# Side-chain replacements in a nanobody against an ArsR/SmtB transcription factor

The target is an ArsR/SmtB family transcription factor, or possibly one domain of it, from an unclassified Streptomyces. Its site combines helical segments with adjoining loop and strand residues. All structures and binding outcomes described here are computational predictions; none comes from an assay.

Target sequence: MKVQVASVGAAEVDRAVAVLRAAADPTRYRLLCLLDGQELPVSALAGLLGAQVAAVSQHLARLRKLGLVRARREGTRVYYRTGPAGIRRLLEDAALLADACEEGGHDVDPASSGRYA

Starting nanobody, 122 residues: QVQLVESGGGLVQPGGSLRLSCAASGFTFDLLAMGWYRQAPGKQRELVARFFTRHLREYADSVKGRFTISGDNAKNTVYLQMNSLKPEDTAVYYCNAIVYDPDSPPGISAYWGQGTQVTVSS

Computed backbone of the complex, before any changes:
């Protein structure tokens, strides 16, 4: 009997990669940071980011599909919060690694067009 | 009523340092962000730095590596440490606060301080 070990490992890898890809977008990263420890409606998130409500809603829908944020309806407004507590740890570890890479030197040219209004 | 109290401006030589602070009070709902904008004579007001959380801070390209924004949530206060100051940093610096406001259409309201002058000159 042959067992396809690769297919079991591939499914777990795919799920982990999906979470990382969802957080890798600058807008989605910022949304996760803003929702850490607080619950906000889409319009407030859009105002804070200087973005259109429709664009923020699409990002939140992608995060929600993976369970990274949760939605709660109250009247005509939809409020978002981070889902699992592990999101805070993921964001903290990403920041720590970015700092460590800066201190250790690096090859690089990241285009940093961090202009923000 | 929301009140922003700024301090720390002044005259400094090129290469010098200043530390601005701004304390917010009088808001009913959550303080979501604080930051600093500046306006030089004849120019439009521009973002210098904004503090949302420890892990989300934003800077204008012209100040990256020289300025650091930090916050003290217990005091609702933001600080801007300005190092390696250049004559081009001369401007009025304005504190800005963004507060959750469920009664406003976007759900937030912005408040501004009176401004503090920073002059970098020999």
């Amino acid at each position: 009997m042959k067992v396809q070990v690769a297919s079991v490992g591939a499914a777990e890898v795919d799920r982990a990669v999906a979470v990382l890809r969802a957080a890798a977008d600058p807008t989605r990263y910022r949304l996760l940071c803003l929702l850490d420890g607080q619950e906000l409606p889409v319009s407030a998130l859009a105002g804070l980011l200087g973005a259109q409500v429709a664009a923020v809603s699409q990002h939140l829908a992608r995060l929600r599909k993976l369970g990274l944020v949760r939605a709660r309806r109250e009247g005509t407004r939809v409020y978002y919060r981070t889902g699992p507590a592990g999101i805070r740890r993921l964001l903290e570890d990403a920041a720590l690694l970015a700092d460590a890479c800066e201190e250790g030197g690096h090859d690089v040219d990241p285009a940093s067009s961090g202009r923000y209004a | 009523q929301v009140q922003l109290v700024e301090s720390g401006g002044g005259l400094v030589q090129p290469g010098g340092s200043l530390r601005l602070s701004c304390a917010a009070s009088g808001f009913t709902f959550d303080l979501l962000a604080m930051g600093w904008y500046r306006q030089a004579p004849g120019k439009q007001r521009e973002l210098v730095a904004r503090f949302f959380t420890r892990h989300l801070r934003e800077y204008a390209d012209s100040v990256k590596g020289r300025f650091t924004i930090s916050g003290d949530n217990a005091k609702n206060t933001v600080y801007l440490q300005m190092n390696s100051l250049k004559p081009e940093d001369t401007a009025v610096y304005y504190c800005n606060a963004i507060v959750y406001d469920p009664d406003s259409p976007p759900g937030i309201s912005a408040y501004w301080g009176q401004g503090t002058q920073v002059t970098v000159s020999s």

Numbering is sequential along each chain and follows no antibody scheme. The site comprises target R30, C33, L34, S43, A44, G47 and L48 in helices, D36 through P41 in a loop, and R77 and Y79 in strands. Every replacement is in the binder and is made on the template, the best design so far, initially the starting nanobody.

## CDR2 and neighbouring loops

Round 1 makes L56Q in CDR2, and the predicted interface is far less stable. Binder L56 rests against target R30, C33 and L34, whereas the glutamine variant cannot be placed reliably. A polar amide probably suits this largely nonpolar surface poorly.

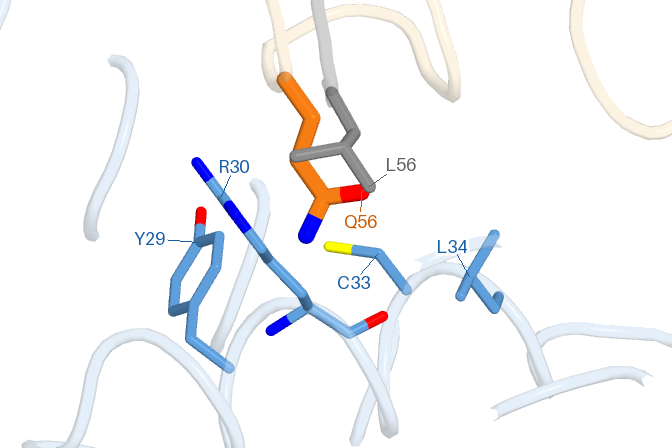
L56Q beside target Y29, R30, C33 and L34, with the old side chain gray, the new one orange and target residues blue. Here and below, any dashes link polar atoms that lie close in one sampled model; the text goes by what most predictions agree on, which may be fewer bonds.

Round 2 combines L32P in CDR1, R50K and L56Y in CDR2, and P106I in CDR3. Predicted binding is greatly reduced. In the template, binder L32 lies against target L40 and L48, binder R50 grazes L48, and the P106 backbone hydrogen-bonds to target S43 and A44. The variant has no dependable pose, and no single replacement can be blamed.

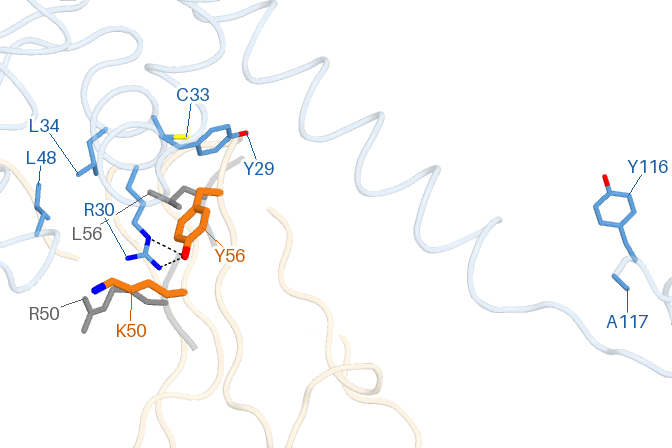
L56Y and R50K near target R30, C33, L34 and L48.

Round 3 tests F52V in CDR2, and binding is expected to decrease. The phenylalanine spans target L34 and L48; valine reaches only L34, which binder L56 no longer touches. Binder Y100 gains target L40, and binder R54 forms a salt bridge with target D36 but nears the like-charged R88. The lost hydrophobic coverage apparently outweighs the gains.

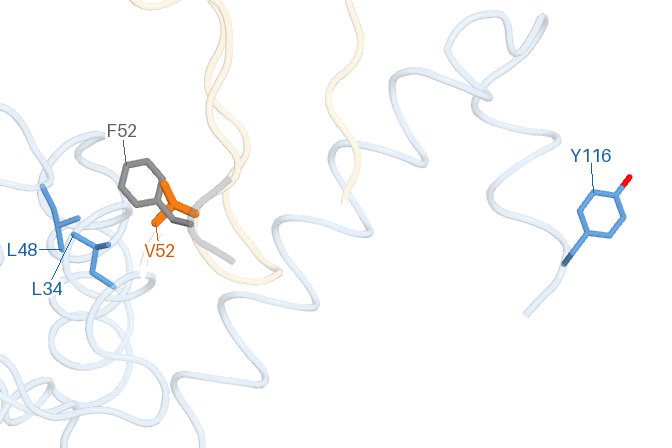
F52V with target L34, L48 and Y116.

Round 4 pairs Y100F and P106D in CDR3, and the modelled interface is about as stable as before. Phenylalanine keeps the tyrosine's contact with target P41 and adds L40. Aspartate preserves the hydrogen bonds to target S43 and A44, which need only the backbone.

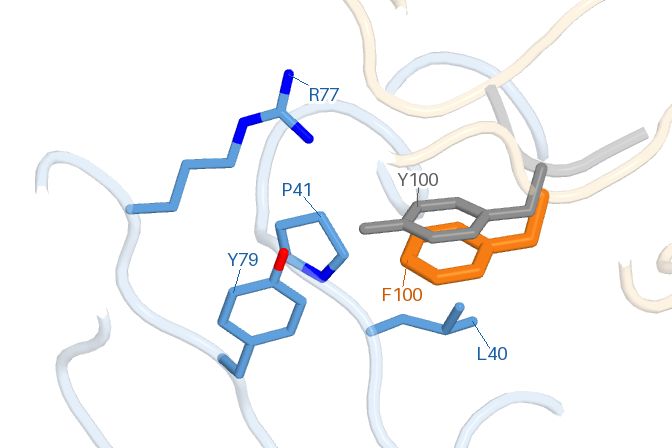
Y100F with target L40, P41, R77 and Y79.

Round 5 applies R50E and E58L in CDR2, and predicted binding is sharply reduced. Leucine cannot reproduce the salt bridge from binder E58 to target R30, and position 50 reverses its charge beside target L48. Either could matter, as no reliable pose emerges.

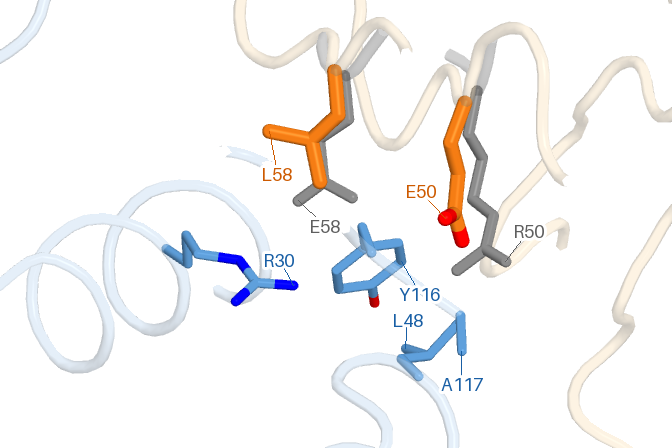
E58L and R50E, laid onto the earlier design's pose, near target R30 and L48.

Round 6 introduces L32R in CDR1 and I108E in CDR3. Binding is expected to fall steeply, and the variant's placement is uncertain. Binder L32 normally meets target L40 and L48, while I108 covers target A44 and G47. Burying charges against these nonpolar surfaces is probably costly.

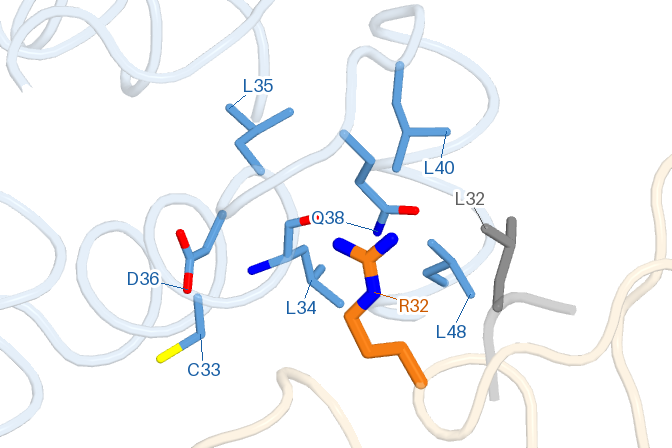
L32R, laid onto the earlier design's pose, near target Q38, L40 and L48.

Round 7 makes Y59N in CDR2, leaving the predicted interface about as stable as the template's. Neither side chain contacts the target consistently, which probably explains the tolerance.

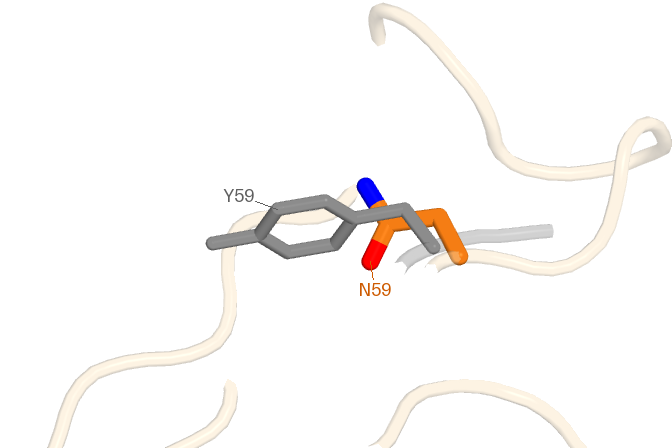
Y59N, with no target residue close enough to be drawn.

## CDR1 and CDR3 around the target's 40–48 segment

Round 8 tests L32I in CDR1, and predicted binding is reduced. Isoleucine retains target L48 but loses L40, and the pose shifts. Binder Y100 picks up L40, but I98 leaves L48 and P106 loses its backbone bond to target A44. Shape seems to matter here, since isoleucine is similarly hydrophobic but branches nearer the backbone.

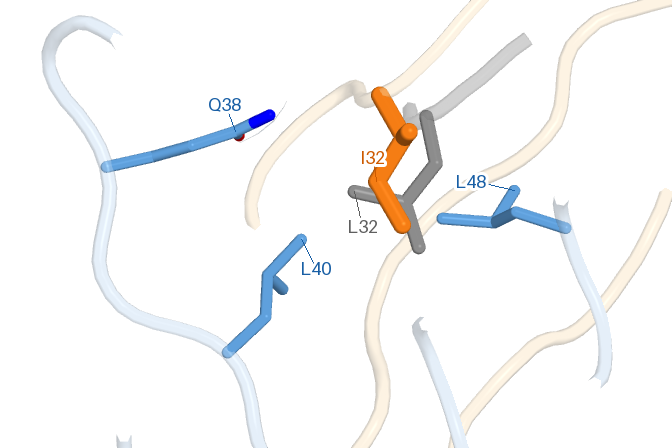
L32I with target Q38, L40 and L48.

Round 9 makes G107E in CDR3, and binding is expected to stay level. Glycine only brushes target S43 and A44; glutamate hydrogen-bonds to S43 and lies along target R77, forming a salt bridge. Binder P106 loses its backbone bond to A44, possibly offsetting the gain.

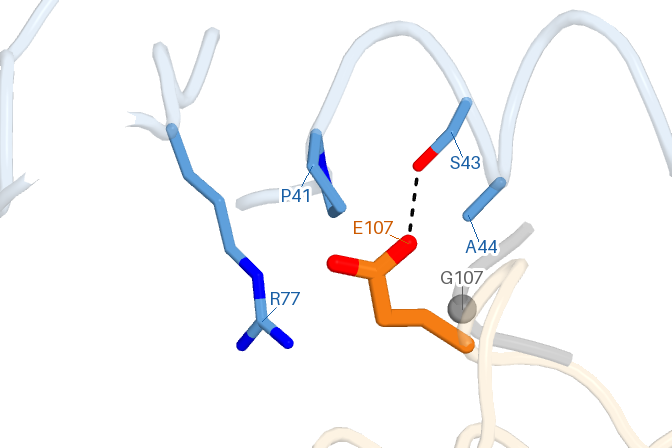
G107E with target P41, S43, A44 and R77.

Round 10 combines Y100F and G107D, and the predicted interface is more stable. Binder F100 touches target A44 as well as P41. Unlike glycine, D107 sits against target P41 and R77, hydrogen-bonds to S43 and forms a salt bridge with R77, although binder P106 loses its backbone bonds to S43 and A44. The shorter acid may fit better than glutamate, but its effect is not isolated. Both replacements enter the template.

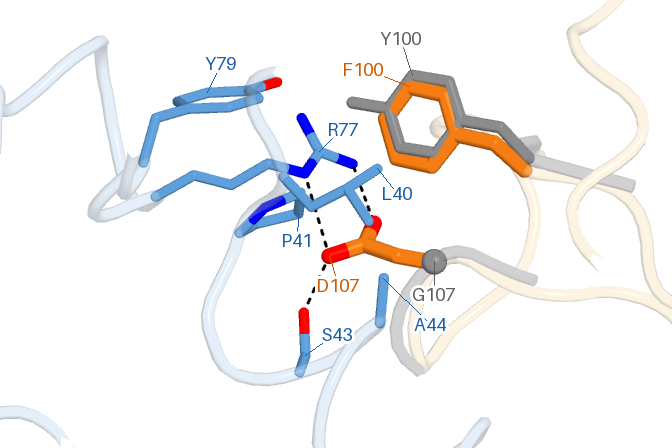
Y100F and G107D with target P41, S43, A44, R77 and Y79.

## CDR2 at the target's 30–34 helix, with CDR1 and CDR3

Round 11 tests L56T, and predicted binding is greatly reduced. Leucine's contacts with target R30, C33 and L34 dwindle to a faint touch on C33, although binder T53 now reaches L34. Threonine is probably too short and polar to cover this patch.

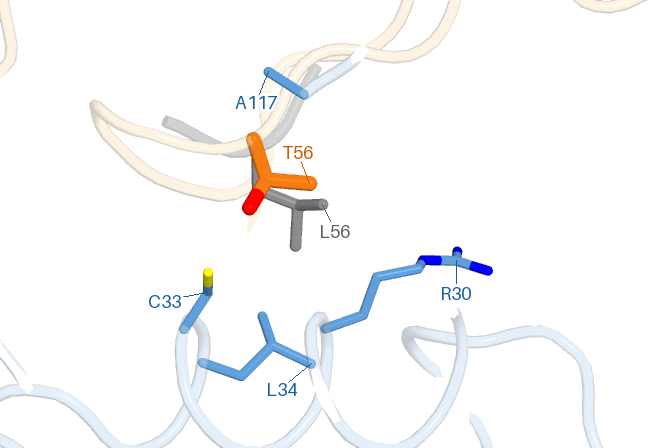
L56T with target R30, C33, L34 and A117.

Round 12 pairs P102Q and I108G in CDR3. Binding is expected to drop substantially, and no trustworthy pose results. The template's P102 backbone hydrogen-bonds to target R77, while I108 covers target A44 and G47. Glycine removes that cover, and both replacements may loosen the loop.

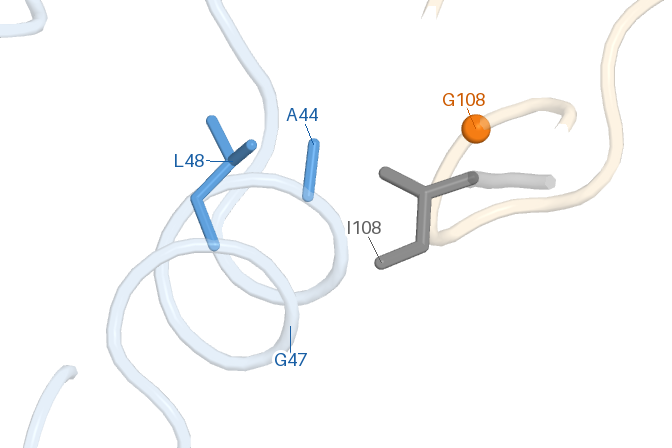
I108G with target A44, G47 and L48.

Round 13 combines L56Y and P102I, and the modelled interface is less stable. Tyrosine keeps target R30 and C33 but loses L34. Binder I102 retains the backbone bond to target R77 and also leans against it, while binder H55 gains target R88. A poorly fitting ring at 56 is a plausible, though unisolated, cause.

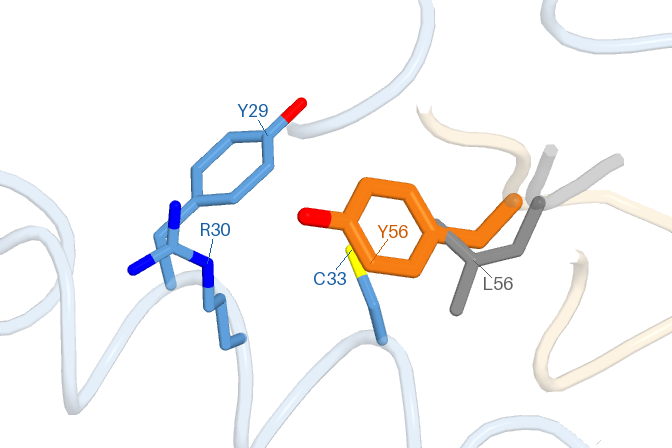
L56Y near target Y29, R30 and C33, with the old binder laid onto the new pose.

Round 14 applies L32F and P106H, and predicted binding is severely reduced, with the pose unresolved. Binder P106 now only skims target S43 and A44, whereas L32 sits against target L40 and L48. An aromatic ring may crowd that spot, but the histidine could also contribute.

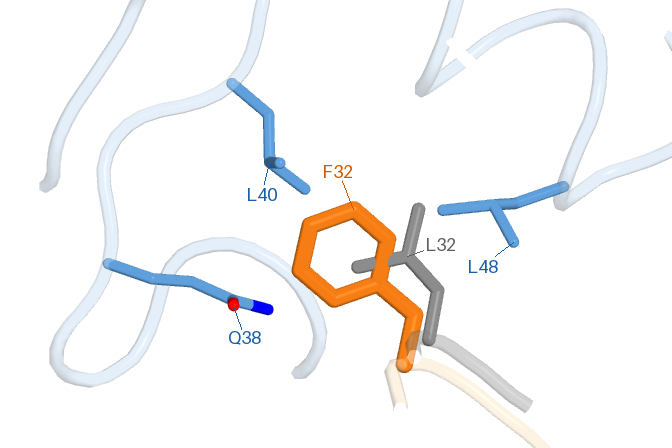
L32F with target Q38, L40 and L48.

## CDR3 and the edges of the site

Round 15 makes P106S, and binding is expected to increase. Serine, like proline, only grazes target S43 and A44, and binder F100 loses A44, so the contacts do not explain the result. Added backbone freedom is one possibility. S106 joins the template.

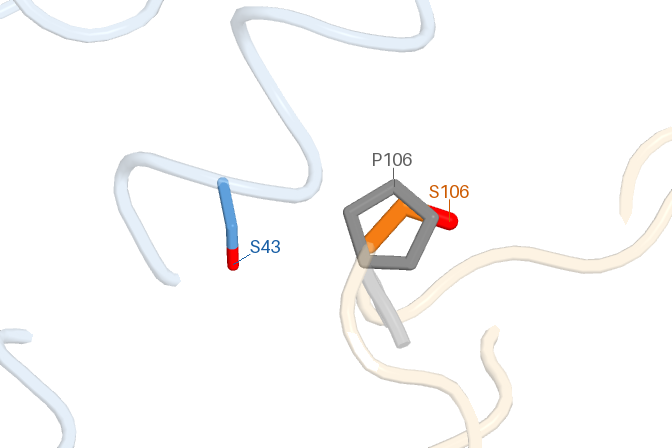
P106S beside target S43.

Round 16 combines R54K in CDR2 with I98V, P105A and D107N in CDR3. The predicted interface is about as stable as before. Unlike the arginine, binder K54 is not held near the like-charged target R88. V98 still meets target L48, and A105 still brushes target S43. N107 loses the R77 salt bridge but keeps the S43 hydrogen bond and contact with P41, A44 and R77, while binder S106 gains a backbone bond to A44. These changes may cancel, and the template stands.

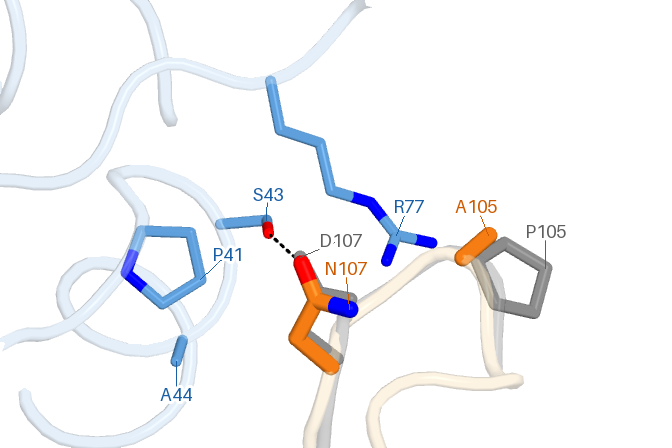
D107N and P105A with target P41, S43, A44 and R77.

Round 17 applies D30R in CDR1, R57T and E58D in CDR2, and I108L in CDR3. Predicted binding is enhanced. Where the aspartate had no lasting contact, binder R30 hydrogen-bonds to target Q38 and the E39 backbone. Position 57 stays uninvolved, D58 preserves the salt bridge to target R30, and L108 adds target L48 to A44 and G47. Binder R54 leaves target R88 and bonds to the D36 backbone, while D107 sits less closely against target S43. The credit cannot be divided, and all four replacements are retained.

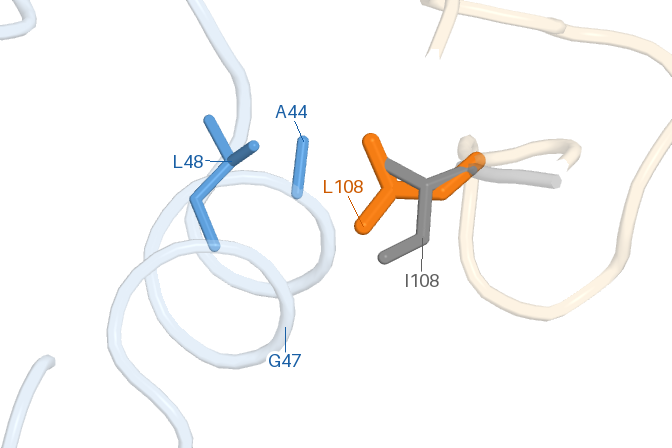
I108L with target A44, G47 and L48.

## The complete interface

The round 17 design is the best overall, carrying D30R, R57T, E58D, Y100F, P106S, G107D and I108L. Its interface is confidently modelled, and its predicted binding is far better than that of the starting nanobody.

Final sequence: QVQLVESGGGLVQPGGSLRLSCAASGFTFRLLAMGWYRQAPGKQRELVARFFTRHLTDYADSVKGRFTISGDNAKNTVYLQMNSLKPEDTAVYYCNAIVFDPDSPSDLSAYWGQGTQVTVSS

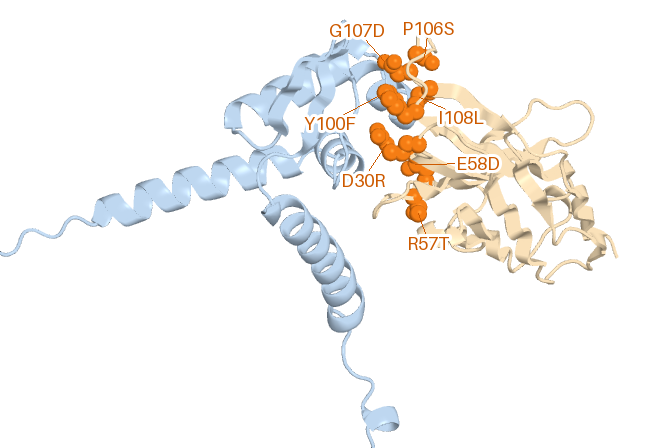
The final complex, with the target pale blue, the binder pale orange and side chains differing from the start as orange spheres.

The predictions favor a closely fitted hydrophobic core. Binder L32 covers target L40 and L48, F52 spans L34 and L48, and L56 lies along R30, C33 and L34. Every tested departure at these binder positions, alone or combined, lowers predicted binding. In CDR3, aliphatic side chains at 98 and 108 suit target L48 and its neighbours A44 and G47, and an aromatic at 100 suits P41 and Y79.

Around this core, the favored design has an acid at binder 58 facing target R30, arginines at 30 and 54 bonding to the target's 36–39 loop, the P102 backbone bonded to target R77, and serine at 106. Aspartate at 107 engages target S43 and R77, although its charge may be dispensable. The models argue against putting charged or polar groups in the core, shortening its side chains, or swapping the leucines at 32 and 56 for other shapes.